The target was a gamma-butyrobetaine hydroxylase-like N-terminal domain-containing protein from the FCB group.

Target sequence: MNREPSLSDIEVSRDRGTMGLSWDDGLSQEVRLDDLRRLCPCAVCEGNRAAQTTDELHMITADELGASAGVRDVIPVGRYAIQIRWEDGHDTGIFTYTYLRSLGTAVS

Starting minibinder sequence: SMLMRIIEDIFEFFPEDADEMAREMGSKEEAIDFMMRIMEENESEIIRDYLRAGSRIQLENMLAQVLHMLEKRLEAYKNQ

Predicted starting complex, target first:
Amino acid sequence: MNREPSLSDIEVSRDRGTMGLSWDDGLSQEVRLDDLRRLCPCAVCEGNRAAQTTDELHMITADELGASAGVRDVIPVGRYAIQIRWEDGHDTGIFTYTYLRSLGTAVS
Amino acid sequence: SMLMRIIEDIFEFFPEDADEMAREMGSKEEAIDFMMRIMEENESEIIRDYLRAGSRIQLENMLAQVLHMLEKRLEAYKNQ
Repeated sequence: MNREPSLSDIEVSRDRGTMGLSWDDGLSQEVRLDDLRRLCPCAVCEGNRAAQTTDELHMITADELGASAGVRDVIPVGRYAIQIRWEDGHDTGIFTYTYLRSLGTAVS
Repeated sequence: SMLMRIIEDIFEFFPEDADEMAREMGSKEEAIDFMMRIMEENESEIIRDYLRAGSRIQLENMLAQVLHMLEKRLEAYKNQ
């Protein structure tokens, strides 16, 4: 059974619009805040994508064109996730470490 | 039952957090009873979301949301 890595550090950069992720296995990643917001895994966001073809909405949204997503707060949830509270008021998304790691891009 | 399958998956995907819940409730049986009662309140939505998950990552995301909801309900219960 493979042990899932845990998140050892998070760094939000408002200037770059990114979240830096440091994992306890030594990997460092970066993910765009706009991507995290667009790919929020909460039941409402998943339901909306499932009810509408994801290819249509995946292409481009007004949020991707006009504004960077802002993070108000990041809160640990159990031993398995973080909750992101967005400045637009959306706060129902919990991002598991596995999901975050799947969204991140390695940095060297 | 379908809800029991979902509970079994929660224990498989998040064993440390589920075991902690069992300790707080006094036993695994009491934790499962609590989880069943809470999940029954939104059973059709929970089952729909479970069946919609088509990959392991989607399943994990769905289970995490259920577990988080259960953890919040346990905290509210303890504060009565």

Every structure and binding outcome described here was computed, and none was measured.

The first mutant changed glutamine 65 to lysine, in the binder's fifth helix, and was predicted to underperform the parent sequence. Gln65 had hydrogen-bonded to the target backbone at Pro41 and Ala43 while resting against Cys42 and Ile94. Lysine formed a salt bridge with target Glu46 but gave up Ala43 and Ile94, and binder Asn61 slipped off Pro41. The new charge pair apparently did not repay those losses.

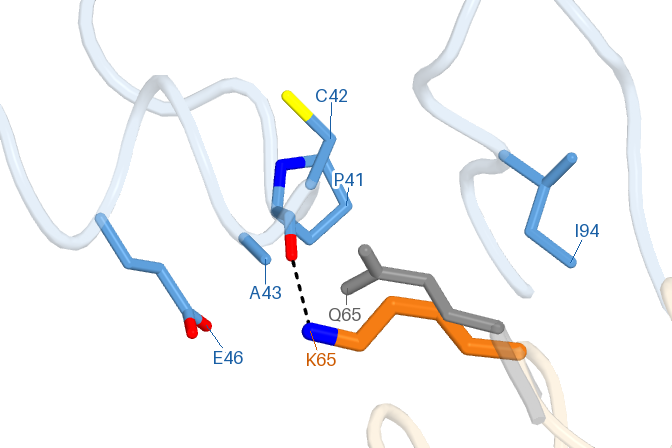
Glutamine 65 to lysine near target Pro41, Cys42, Ala43, Glu46 and Ile94, with the old side chain gray, the new one orange and the target's residues blue. Each close-up shows one of several predicted models, with close polar atoms joined by dashes; the text follows the consensus of the predictions, so the two can differ.

With phenylalanine 14 to leucine and leucine 67 to methionine made together, predicted recognition of the target deteriorated sharply. Phe14, in a binder loop, and Leu67, in the fifth helix, had both leaned on Tyr80 in a target strand. The mutant could not be placed reliably on the target, and the two replacements could not be judged separately.

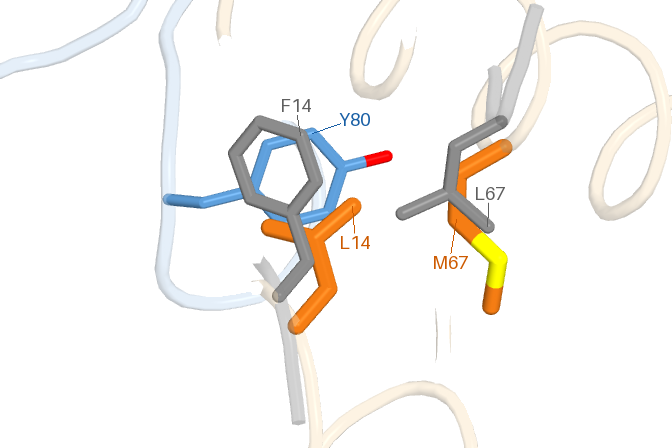
Phenylalanine 14 to leucine and leucine 67 to methionine beside target Tyr80.

Next to the parent sequence, the glutamine 65 to tryptophan mutant bound worse in the model. The backbone hydrogen bonds and the Cys42 contact disappeared, and the indole only grazed target Ile94. This site seemed to favor a slim polar group over a bulky ring.

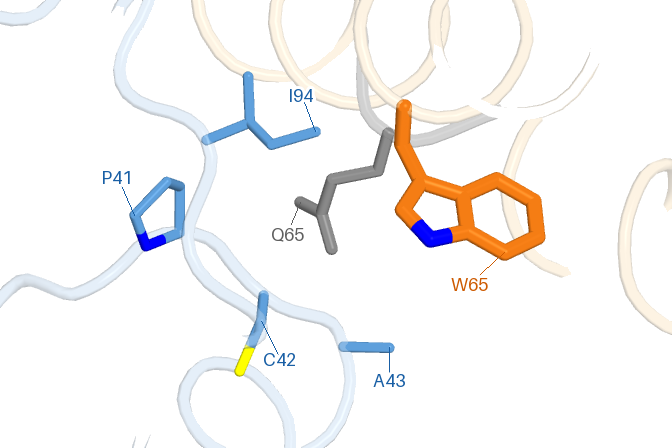
Glutamine 65 to tryptophan near target Pro41, Cys42, Ala43 and Ile94.

Phenylalanine 14 to alanine and glutamate 16 to isoleucine were checked together in silico and looked like a major downgrade. No dependable bound arrangement emerged. Alanine removed the ring that had met target Tyr80, while isoleucine removed an acidic group from the binder's second helix, beside target Arg79. Either could have mattered.

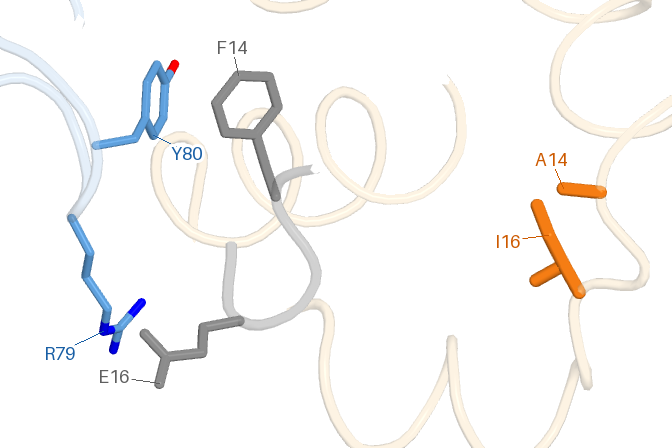
Phenylalanine 14 to alanine and glutamate 16 to isoleucine, laid onto the parent's pose near target Arg79 and Tyr80.

The complex bearing glutamate 60 to glycine was predicted to be tighter than that of the parent sequence. From the fifth helix, Glu60 had hydrogen-bonded to target Thr96 and Thr98, but it also lay near the like charge of target Glu4. Glycine only brushed Thr96. Relief of repulsion, or of the cost of partly burying a carboxylate, may have outweighed the lost bonds. This mutant became the parent sequence.

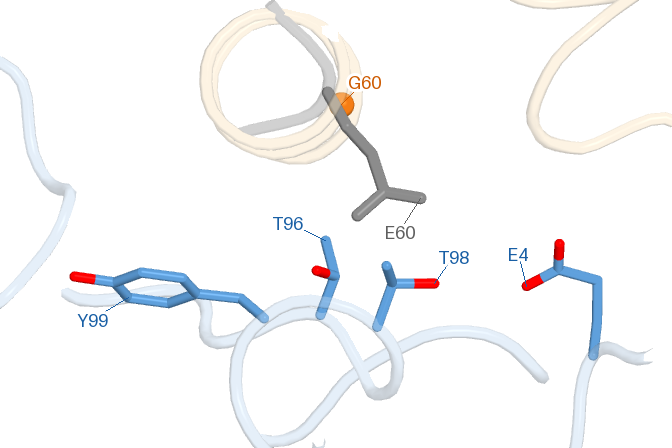
Glutamate 60 to glycine near target Glu4, Thr96, Thr98 and Tyr99.

The binder with arginine 52 to tyrosine and isoleucine 57 to leucine fell short of the parent sequence in predicted binding. Arg52, in the fourth helix, had lightly touched Ala43, Glu46 and Gly47 of a target helix, whereas tyrosine only skimmed Ala50. In the fifth helix, leucine kept the contact with target Tyr99 and added Thr98. Losing a positive charge near Glu46 was a plausible cause, though the pairing left this open.

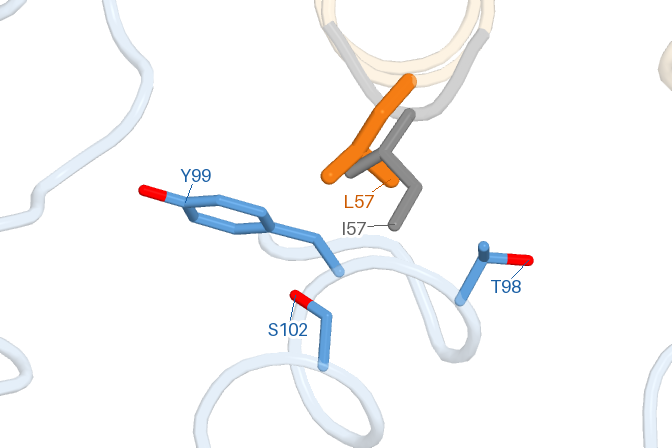
Isoleucine 57 to leucine near target Thr98, Tyr99 and Ser102.

When glutamate 71 to serine and leucine 74 to phenylalanine were made in the fifth helix, modelled recognition improved. Serine gave up the hydrogen bond from Glu71 to target Tyr80, and position 74 had no lasting contact with the target before or after. Elsewhere, binder Arg52 settled against target Glu46. The local contacts did not explain the gain, and neither replacement could be credited alone. Both were carried into the parent sequence.

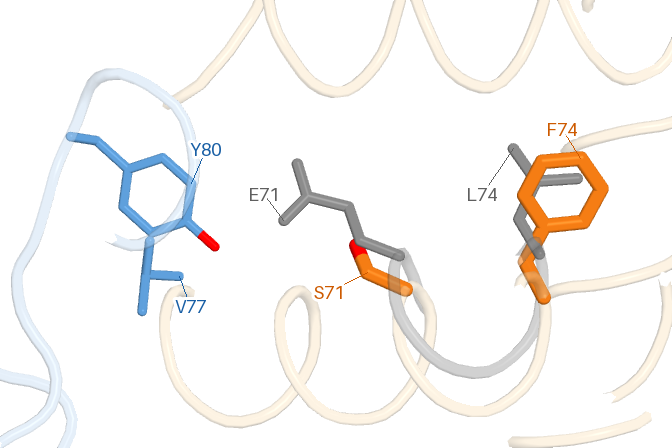
Glutamate 71 to serine and leucine 74 to phenylalanine, with target Val77 and Tyr80.

Compared with this parent, the glutamine 65 to glutamate mutant was predicted to bind better. Both residues lay against target Cys42 and hydrogen-bonded to the backbone of Ala43, so the contacts showed no clear cause. The two have nearly the same shape, but a carboxylate can accept a stronger hydrogen bond from a backbone NH, which may have helped. Glu65 joined the parent sequence.

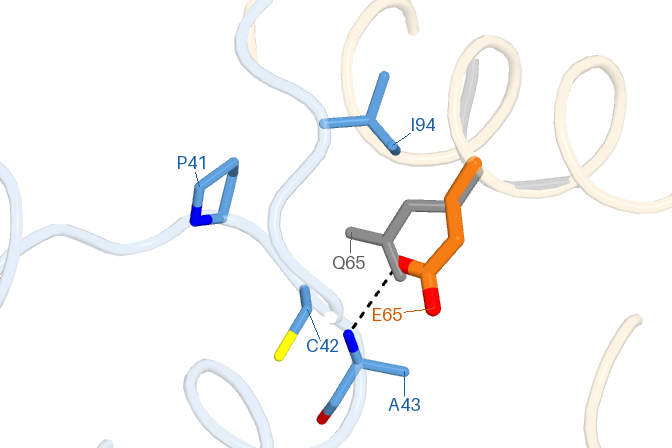
Glutamine 65 to glutamate near target Pro41, Cys42, Ala43 and Ile94.

Tested in silico, leucine 67 to tyrosine looked like a large step down. Tyrosine still met target Tyr80, but binder Arg52 lost both its contact with Glu46 and the hydrogen bond it had by then formed to the Ala43 backbone. The larger ring may have shifted the binder enough to disturb another part of the interface.

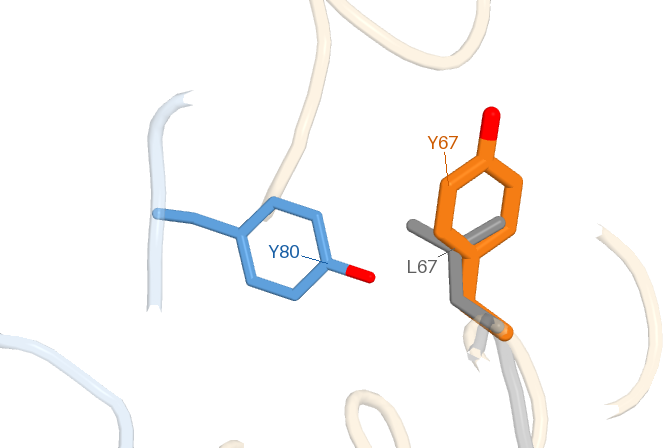
Leucine 67 to tyrosine beside target Tyr80.

With arginine 52 to tyrosine as the only replacement, the complex was expected to be much looser than the parent's. Arginine's hydrogen bond to the target's Ala43 backbone and its contact with Glu46 gave way to a faint touch on Ala50. A long, positive hydrogen-bond donor appeared to suit this acidic spot, and this replacement may also have hurt the earlier pair that contained it.

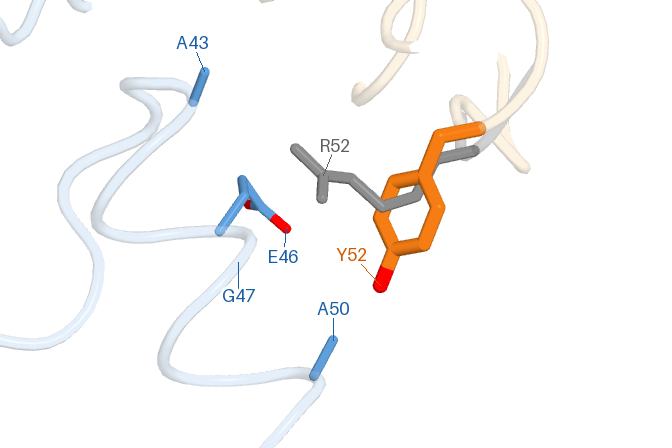
Arginine 52 to tyrosine near target Ala43, Glu46, Gly47 and Ala50.

The binder carrying phenylalanine 14 to leucine alone was predicted to trail the parent sequence by far. As with both earlier mutants at this position, its placement on the target was uncertain. Leucine is also hydrophobic, so the size or flat face of the ring probably mattered, whether for meeting target Tyr80 or for supporting the binder's own fold.

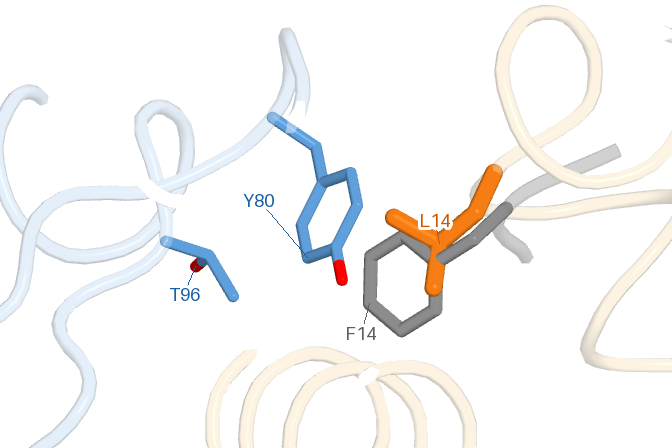
Phenylalanine 14 to leucine, with target Tyr80 and Thr96.

Once isoleucine 57 to valine and histidine 68 to serine were introduced, computed recognition fell steeply. Valine kept target Tyr99 but lost Thr98. His68, in the fifth helix, had covered target Val77 and Ile94, and serine lost Val77, although a hydrogen bond involving backbone formed with Tyr80. Binder Arg52 also let go of Ala43 and Glu46, and Glu65 of Cys42. Shrinking both side chains probably left the helix poorly seated, but their shares were unknown.

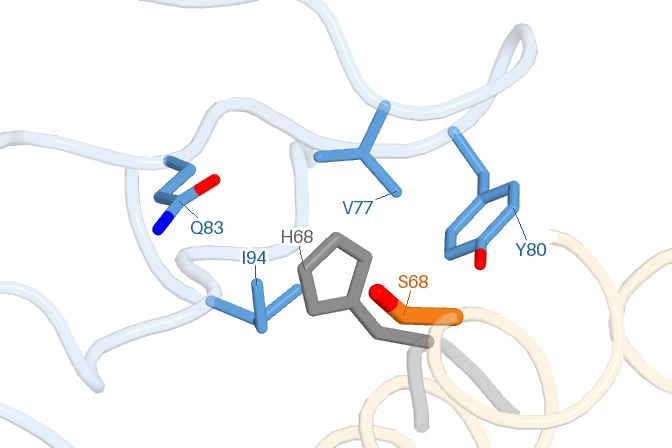
Histidine 68 to serine near target Val77, Tyr80, Gln83 and Ile94.

Relative to the parent sequence, the aspartate 17 to glutamate mutant had weaker predicted binding. From the second helix, Asp17 had nestled against target Gly78, Arg79 and Tyr80, engaging Arg79 through a salt bridge and a hydrogen bond to its backbone. Glutamate kept that hydrogen bond and the Tyr80 contact, but the salt bridge passed to binder Glu16, and Ile57 lost target Thr98. An extra methylene seemed to spoil the close fit at this loop.

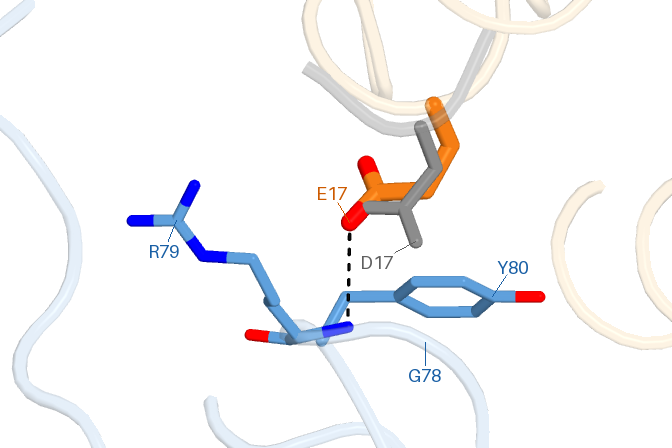
Aspartate 17 to glutamate near target Gly78, Arg79 and Tyr80.

In silico, glutamate 20 to lysine looked like a severe downgrade. Glu20 had only just reached target Arg79, and lysine made no persistent contact, yet binder Asp17 lost its salt bridge to that arginine. The reversed charge may have repelled Arg79 or competed for Asp17, suggesting that even a marginal residue could support an important charge pair.

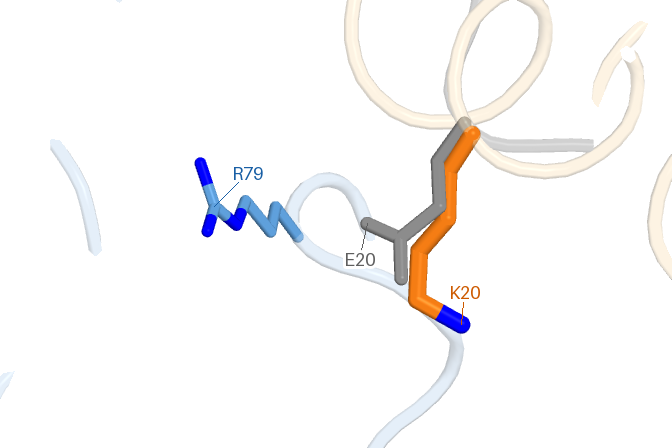
Glutamate 20 to lysine near target Arg79.

The complex bearing glutamate 65 to glutamine and leucine 67 to valine was predicted to be far looser than the parent's. Glutamine touched target Cys42 and Ile94 but lacked the hydrogen bond to Ala43, while valine still reached Tyr80. Binder Asp17 lost Gly78, and Arg52 lost Glu46. Undoing a favorable replacement probably contributed, and the effect of valine was not isolated.

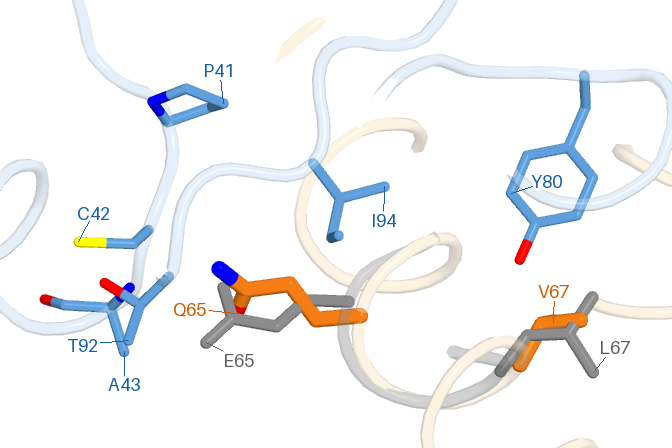
Glutamate 65 to glutamine and leucine 67 to valine, with target Cys42, Ala43, Tyr80 and Ile94.

The binder with aspartate 49 to isoleucine, in the fourth helix, was computed to bind less well than the parent sequence. Isoleucine turned a glancing contact with target Ala43 into a firmer one, but binder Arg52 came away from Glu46. Asp49, about a helical turn from Arg52, may have helped to position it.

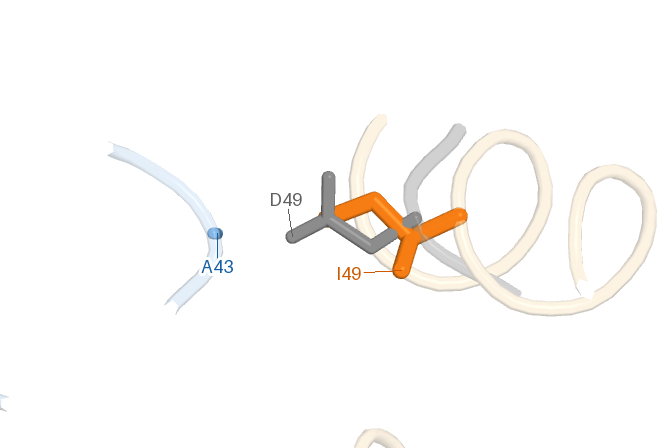
Aspartate 49 to isoleucine beside target Ala43.

With asparagine 61 to tryptophan, predicted recognition deteriorated greatly. Asn61, in the fifth helix, had sat against target Pro41 and Tyr99 and hydrogen-bonded to Thr96. The mutant had no trustworthy placement on the target, perhaps because an indole could not fit the space that the small amide occupied.

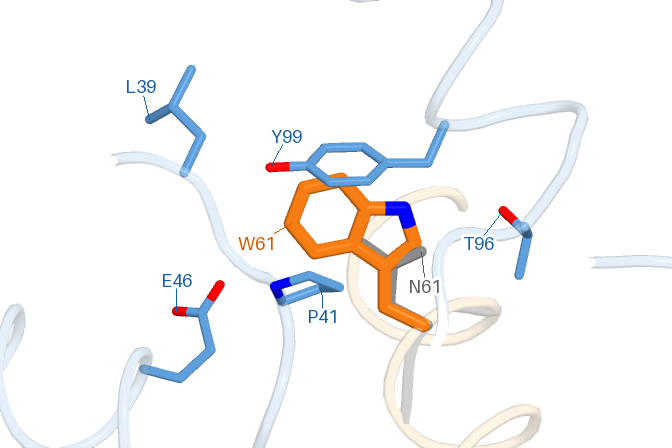
Asparagine 61 to tryptophan, laid onto the parent's pose near target Pro41, Thr96 and Tyr99.

The best design overall carried glutamate 60 to glycine, glutamine 65 to glutamate, glutamate 71 to serine and leucine 74 to phenylalanine. It was predicted to bind far better than the starting minibinder, with a confidently modelled interface.

Final sequence: SMLMRIIEDIFEFFPEDADEMAREMGSKEEAIDFMMRIMEENESEIIRDYLRAGSRIQLGNMLAEVLHMLSKRFEAYKNQ

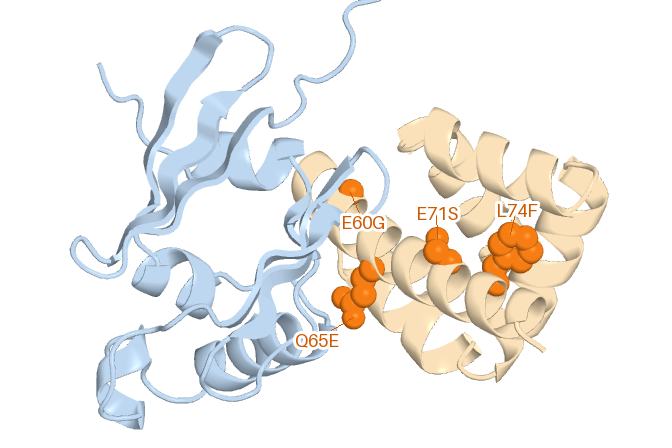
The final complex, with the target pale blue, the binder pale orange and the side chains that differ from the start as orange spheres.

Around target Arg79 and Tyr80, the predictions favored an aromatic ring at binder position 14, a short acid at 17, a negative charge at 20, and leucine over tyrosine at 67. At the target's Cys42, Ala43 and Glu46, they favored binder Glu65 and Arg52, both hydrogen-bonded to the Ala43 backbone, with Asp49 nearby. Near target Thr96, they preferred the compact, polar Asn61, and glycine over glutamate at 60. Binder Ile57 against Thr98 and Tyr99, and His68 against Val77 and Ile94, also carried the interface, although they, like Glu16, Ser71 and Phe74, were tested only in pairs.

The predictions disfavored bulky rings at binder positions 52, 61, 65 and 67, lysine at 20 or 65, and new contacts gained at the expense of the existing polar anchors.